# Mutating a minibinder against an ERCC4 domain-containing protein

The target was an ERCC4 domain-containing protein from Staphylothermus marinus.

Target sequence: MGFCDYIVSVDEYFVGVERKTPSDFANSVIDNRVFNQAYMLSIIFPRSYILIEGFMFEAQAFSNFPRRAYIGALVSLSLKTAPHGQRGSVSIISVETKSDVITFLELLNKQLEEKDFTNL

Starting binder sequence: DMSLLEYIVDKLTALFNRVKKDFDDDDDDDDELKAAFKELKTAFDRVLEFFRDNEDDGDVDDDEFSEVAREFVRKAAKLKVLILNQ

Computed backbone of the complex, before any changes:
Amino acid sequence: MGFCDYIVSVDEYFVGVERKTPSDFANSVIDNRVFNQAYMLSIIFPRSYILIEGFMFEAQAFSNFPRRAYIGALVSLSLKTAPHGQRGSVSIISVETKSDVITFLELLNKQLEEKDFTNL
Amino acid sequence: DMSLLEYIVDKLTALFNRVKKDFDDDDDDDDELKAAFKELKTAFDRVLEFFRDNEDDGDVDDDEFSEVAREFVRKAAKLKVLILNQ
């Protein structure tokens, strides 16, 4: 649908998932793209994920993006994307491999089907 | 520079245009398909109305925006499923 890389749905409950490499995440922090994407996801979906595939050291190695800045961006996003009013939640999750991305999507679909999405 | 409101509405407009093209290209005269498109158009008109009412306002009501945007996306998904089931 052009908003994110994956959409997982059960009934009419749609969950958006935007996949990023650590380098793409870092670059999107630098140009504010990730914050604009998170805002858009929070408007469009009742629940969304920014799913980082890979390791934090990759952003430093391939984008010259310091670890402190990377961690700061994660903190900033988590504070700015907490559930609020009618806006959807946007969670930031890291997995290691493409196989882990597939597993994430499968488990997300399974748990949505079981309606296991009560907030703590 | 373009506001976040305008950015998102442009994305929703692009979605509407893609789904409308799929609907127009479908040769099926199914009444359910036509009714679903009417619902989609109504939902999109609400998005455009929200944009017009808020494009000059620095304090956009995000809760209302989410409501109209999500309703539109739901209707677009419904129509796409109906087209694929033809």

All structures and mutational effects described here were computed from models of the binding interface, not measured.

## 1. Y7S/D63L

Binder Y7, in helix 1, grazed target M40. Binder D63, in helix 3, lay against the target's G85–Q86 loop and hydrogen-bonded to the Q86 backbone. Replacing both was predicted to impair binding severely, and the complex could not be modelled reliably. Losing an aromatic ring or placing leucine beside a polar loop could each have been responsible.

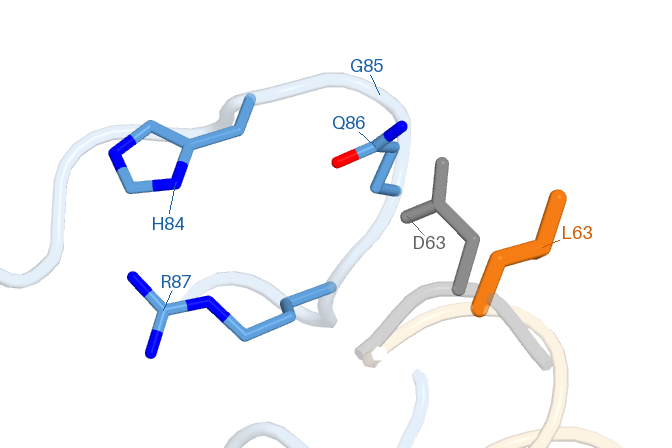
D63L near target G85, Q86 and R87, with the old side chain gray, the new one orange and target residues blue. Dashes in these pictures mark polar contacts in a single prediction; the text follows the consensus of the predictions, so the two can differ.

## 2. D62L/F65I

In helix 3, binder D62 formed a salt bridge with target R87, hydrogen-bonded to Y39 and touched I43, which binder F65 also contacted. The predicted effect was strongly negative, with no dependable binding mode. Leucine can form neither of the aspartate's polar interactions, and isoleucine is smaller than phenylalanine, so either mutation may have cost affinity.

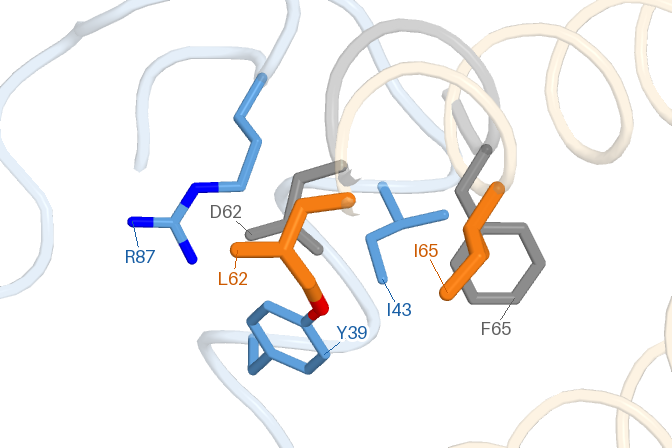
D62L/F65I with target Y39, I43 and R87.

## 3. F65Y/S66Y

Binder F65 and S66 both rested against target I43, and S66 also hydrogen-bonded to its backbone. Two tyrosines here were expected to reduce affinity sharply. The binder's placement became uncertain, perhaps because a closely fitted patch could not accommodate the added bulk.

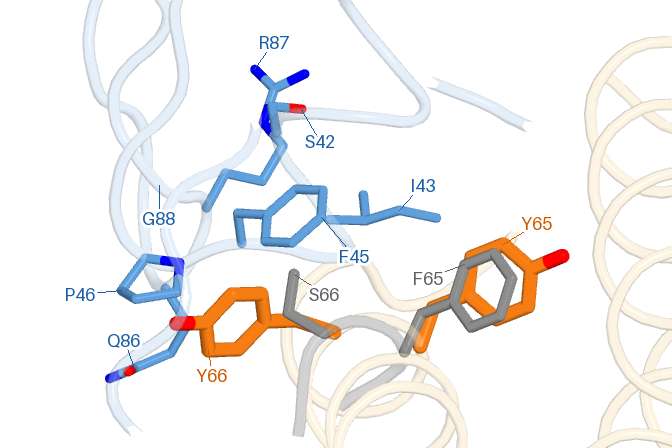
F65Y/S66Y with target S42, I43, F45 and Q86.

## 4. F65Y

This variant added only a hydroxyl to the binder ring that contacted target I43. It was predicted to be highly deleterious, again without a trustworthy complex. F65Y was therefore enough to account for the previous result. The hydroxyl may have been crowded, or buried without a hydrogen-bonding partner.

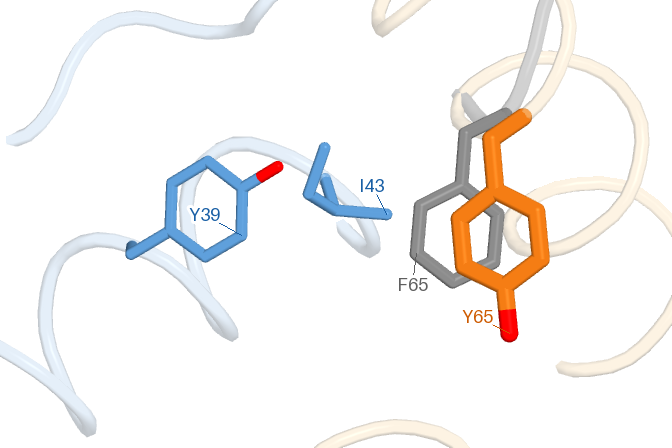
F65Y beside target Y39 and I43.

## 5. S66N

Binder S66 sat against target I43 and hydrogen-bonded to its backbone. Asparagine in its place was predicted to impair binding greatly, and no reliable arrangement emerged. Although both residues are polar, the larger amide probably could not fit where the short hydroxyl approached the target's main chain.

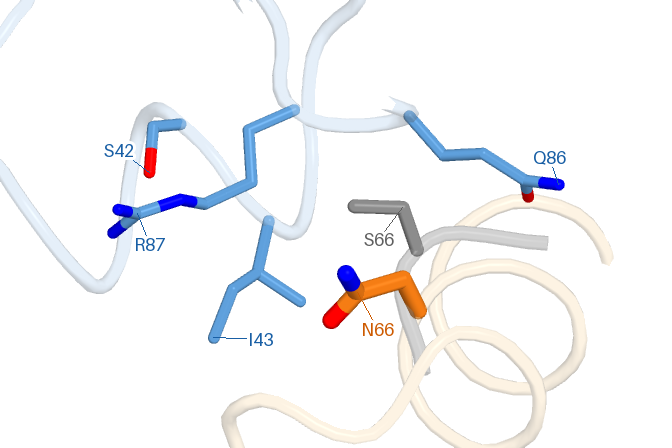
S66N with target S42, I43, Q86 and R87.

## 6. K11S/R70I

Binder K11, in helix 1, lay across target F3 and M40. Binder R70, in helix 3, contacted target I44, F45 and P46 and hydrogen-bonded to the Q86 backbone. The pair had a large negative predicted effect and left the binding mode unresolved. Serine offers little contact surface, and isoleucine has no side-chain hydrogen-bond donor, but their contributions could not be separated.

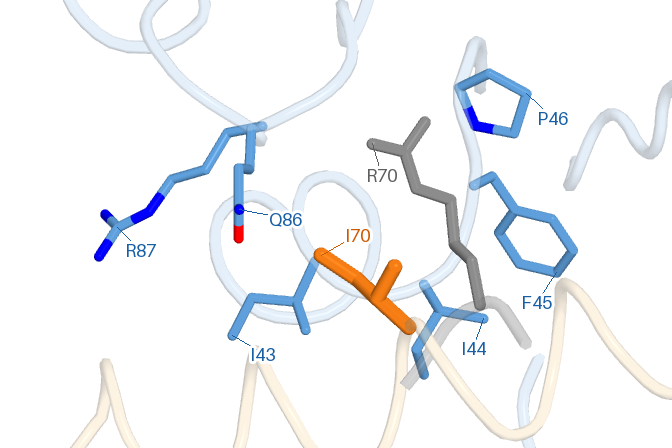
R70I with target I44, F45, P46 and Q86.

## 7. L12A

Binder L12, in helix 1, made a hydrophobic contact with target F3. Trimming it to alanine was expected to reduce affinity substantially, and the model gave no credible complex. A methyl group likely left a gap, either at the interface or between the binder's own helices.

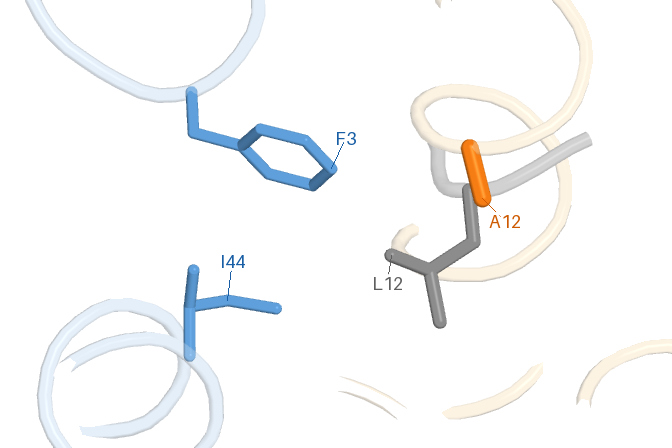
L12A near target F3 and I44.

## 8. L12F/A77R

Binder L12 touched target F3, while A77, in helix 3, touched target F14. Enlarging both was predicted to be deleterious. With no dependable structure to inspect, the cause remained open: phenylalanine may have overfilled the leucine's space, or charged arginine may have suited the aromatic F14 patch poorly.

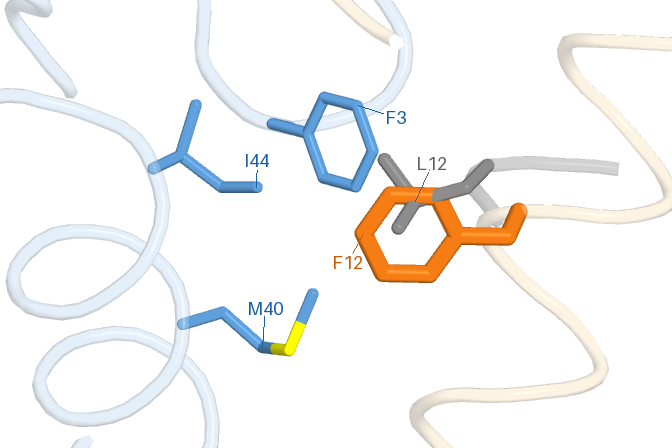
L12F with target F3, M40 and I44.

## 9. R70Q

Binder R70 ran along target I44, F45 and P46 and reached the Q86 backbone with a hydrogen bond. Glutamine was predicted to improve binding, and this variant became the parent sequence.

Q70 kept those interactions and added a hydrogen bond to the target's F45 backbone. Binder S66 gained contacts with target Q86 and R87, while binder V73 and R74 lost theirs with target F3 and F14, respectively. An amide can both donate and accept hydrogen bonds, which plausibly suited the exposed backbone of these loops.

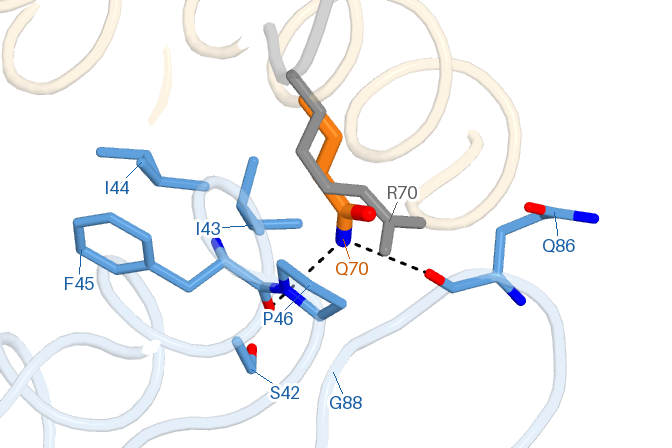
R70Q with target I44, F45, P46 and Q86.

## 10. Q70N/K78S

Binder Q70 hydrogen-bonded to the backbones of target F45 and Q86, and K78, farther along helix 3, contacted target E12. Shortening both was predicted to impair binding heavily, leaving no reliable complex. Asparagine may have fallen short of the backbone, although removing a lysine near a glutamate could also have mattered.

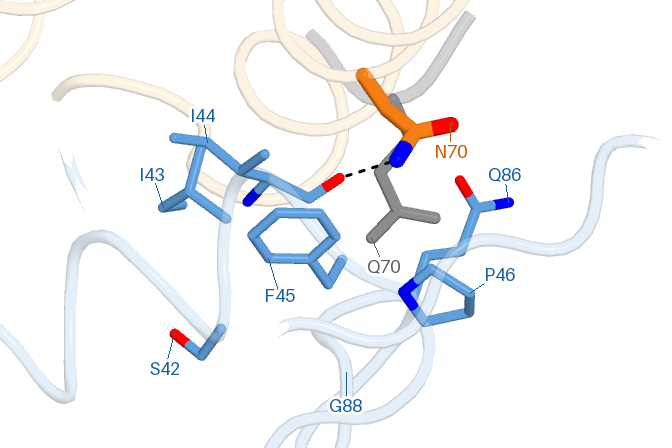
Q70N with target I44, F45, P46 and Q86.

## 11. K80I

Binder K80, late in helix 3, only brushed target M1. The mutation was predicted to be neutral and was not kept. Isoleucine made the same marginal contact, suggesting that the position was too peripheral for added hydrophobicity to help.

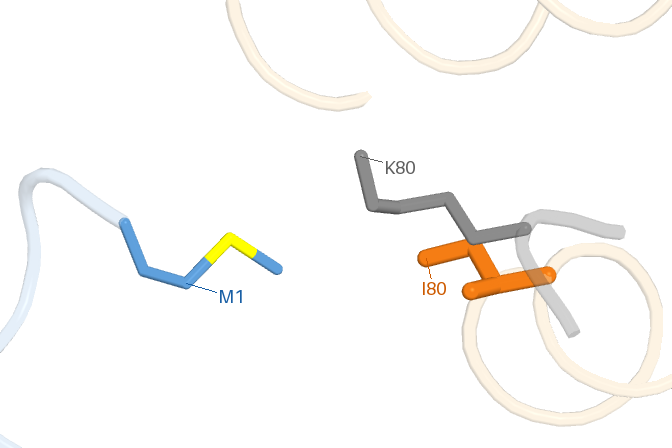
K80I near target M1.

## 12. V81K

Binder V81, also in helix 3, had no persistent contact with the target. Lysine was expected to leave affinity essentially unchanged, so the parent sequence stayed. K81 skimmed target V10 and D11, and binder V73 picked up target F14. Merely bringing a positive charge near an aspartate apparently offered little.

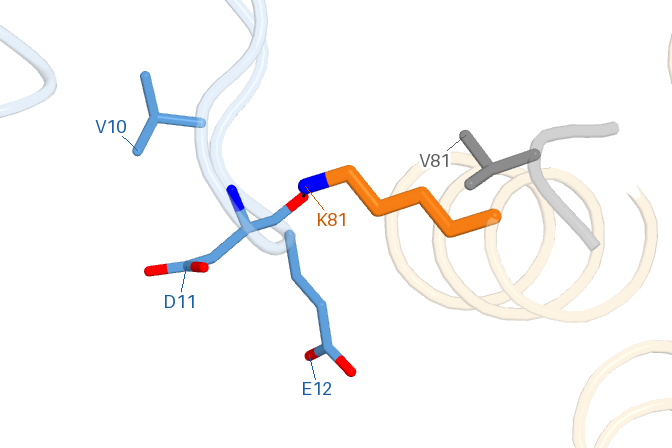
V81K near target V10, D11 and E12.

## 13. L12E/D62N

In the parent sequence, binder L12 contacted target F3 and I44, while D62 bonded to target Y39 and R87. These mutations were predicted to be severely deleterious, and the binder could not be placed with confidence. One put a charge into a hydrophobic patch and the other removed the charge needed for a salt bridge. Either could explain the result.

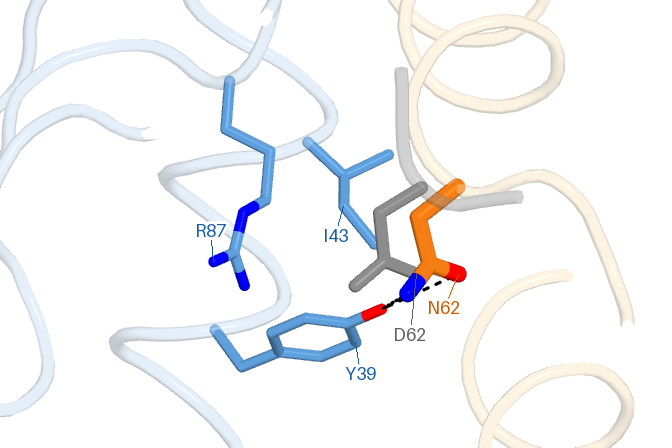
D62N with target Y39, I43 and R87.

## 14. K11E/A77I

Binder K11 lay over target F3 and M40, and A77 met target F14. The predicted effect was positive, and both mutations entered the parent sequence.

E11 made only light contact with target G2, F3 and M40, while I77 stayed against F14. Binder V73 and R74 also engaged F14, and R74 hydrogen-bonded to the target's E12 backbone, though binder L12 lost target F3. A larger hydrophobic residue may have consolidated the patch around F14, but neither mutation was tested alone.

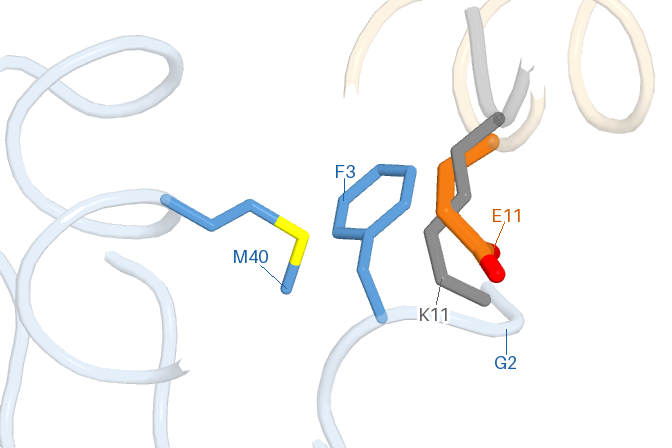
K11E with target G2, F3 and M40.

## 15. I8V/D63K

Binder I8, in helix 1, contacted target Y39, M40 and I43. Binder D63 touched target Q86 and hydrogen-bonded to its backbone. This pair was expected to enhance affinity and was carried forward.

V8 retained Y39 and M40 but not I43, and K63 bonded to Q86 from backbone to backbone. Binder Y7 gained target N36, and binder E11 and L12 settled against target F3, while binder S66 and Q70 lost their hydrogen bonds to Q86. The smaller valine may have let helix 1 seat better, although this variant could not distinguish the two mutations.

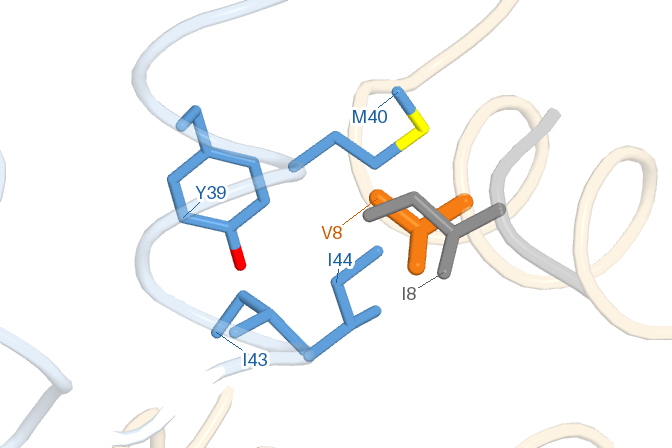
I8V with target Y39, M40, I43 and I44.

## 16. F65M

Binder F65 still rested on target I43. Methionine was predicted to impair binding and was not adopted. M65 kept the I43 contact, but the surroundings shifted: binder L4, L12 and D62 lost target N36, F3 and I43, respectively, while new contacts included binder V8 with I43 and L12 with M40. A flexible chain probably supported this region less well than a rigid ring.

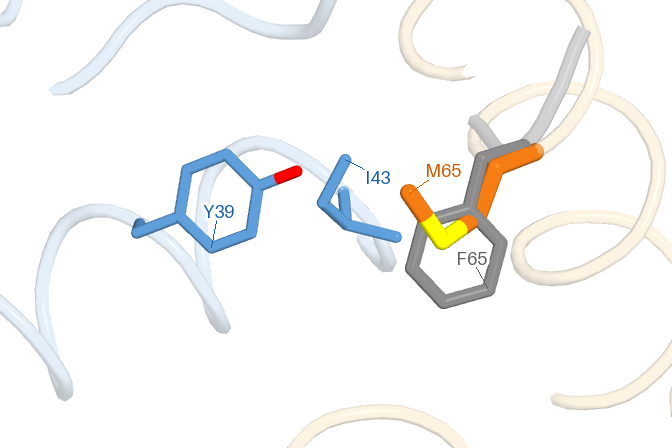
F65M beside target Y39 and I43.

## 17. L15F/E67I

Binder L15, in helix 1, contacted target M1 and F3, whereas E67, in helix 3, had no lasting target contact. The predicted effect was negligible, and the parent sequence was retained.

F15 touched the same residues, and I67 remained out of contact. Binder Q70 and V73 gained target F14, but binder R18 lost its hydrogen bond to the target's M1 backbone, among other exchanges. Position 15 seemed to have room for a larger hydrophobic group without clearly profiting from it.

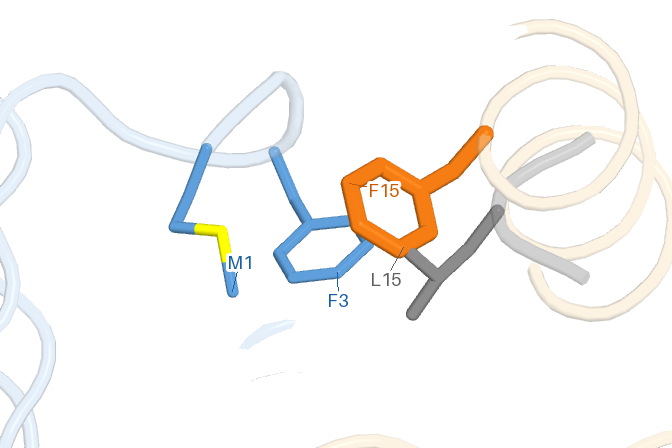
L15F with target M1 and F3.

## 18. L15Q/F65V

Binder L15 covered target M1 and F3, and F65 met target I43. Together, the mutations were expected to reduce affinity drastically.

Both new residues kept those contacts, and Q15 even added a hydrogen bond to the target's G2 backbone, as did binder R74 to that of E12. However, binder R18 lost its bond to target M1, and D62 no longer nestled against target Y39 and I43. The new bonds probably could not repay the loss of hydrophobic bulk. Valine's effect would fit the other results at position 65, but it was not isolated.

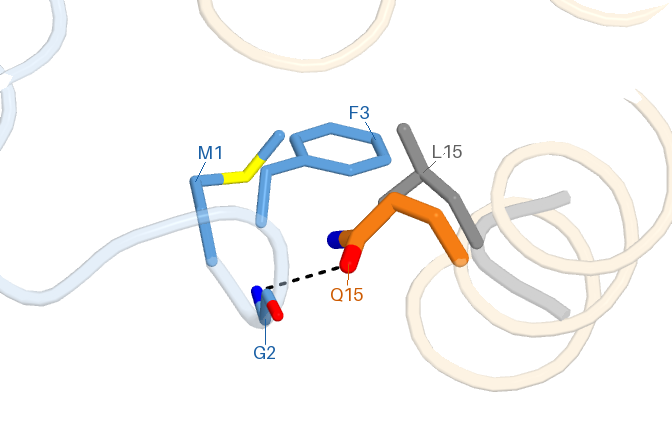
L15Q with target M1, G2 and F3.

## 19. K63D

Binder K63 touched target Q86, and their backbones shared a hydrogen bond. Restoring the original aspartate was predicted to be neutral, so lysine remained.

D63 contacted target G85 and Q86 and still bonded to the Q86 backbone. Binder S66 regained its bond to Q86, while binder E11 and L12 lost target F3. Tolerance of either charge suggested that the main chain mattered most here, and that I8V had supplied most of the predicted gain in variant 15.

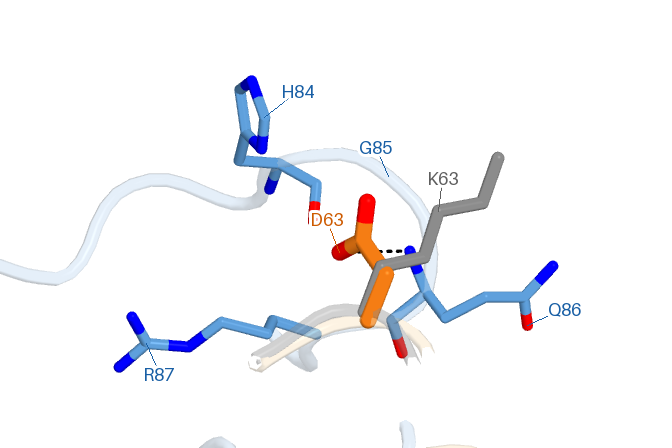
K63D with target G85, Q86 and R87.

## The final design

Variant 15 was the best overall, carrying I8V/K11E/D63K/R70Q/A77I relative to the start. Its interface was modelled with confidence, and it was predicted to bind far better than the starting design.

Final binder sequence: DMSLLEYVVDELTALFNRVKKDFDDDDDDDDELKAAFKELKTAFDRVLEFFRDNEDDGDVDDKEFSEVAQEFVRKAIKLKVLILNQ

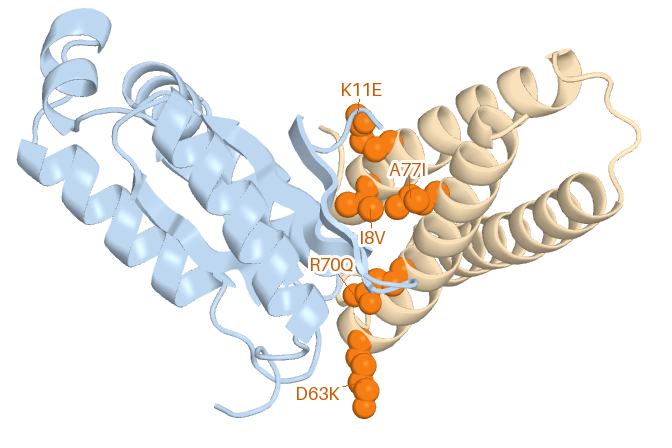
The final complex, with the target pale blue, the binder pale orange and side chains that differ from the start as orange spheres.

## What the predictions favored for this target

The predictions favored two binder helices covering a largely hydrophobic surface, with polar groups meeting the neighboring loops. In helix 1, L4, Y7 and V8 lay along the target helix bearing N36, Y39 and M40, where valine appeared preferable to isoleucine at position 8. Binder E11, L12 and L15 surrounded target F3, and R18 bonded to the target's M1 backbone. Leucine was favored at position 12, while position 15 appeared to accept leucine or phenylalanine.

In helix 3, the models favored phenylalanine at 65 and a small serine at 66 against target I43, and glutamine at 70 to reach the target's F45 backbone. Aspartate at 62 paired with target Y39 and R87, though it was only ever replaced alongside another mutation. Binder A69 and V73 covered target I43 and I44, R74 met target F14, and I77, introduced together with E11, contacted target I7 and F14. Position 63 accepted either charge.

The clearest changes to avoid, judging by the predictions, were shrinking L12, enlarging S66, and replacing F65, even with tyrosine or methionine. Changes at peripheral positions 80 and 81 brought no predicted benefit.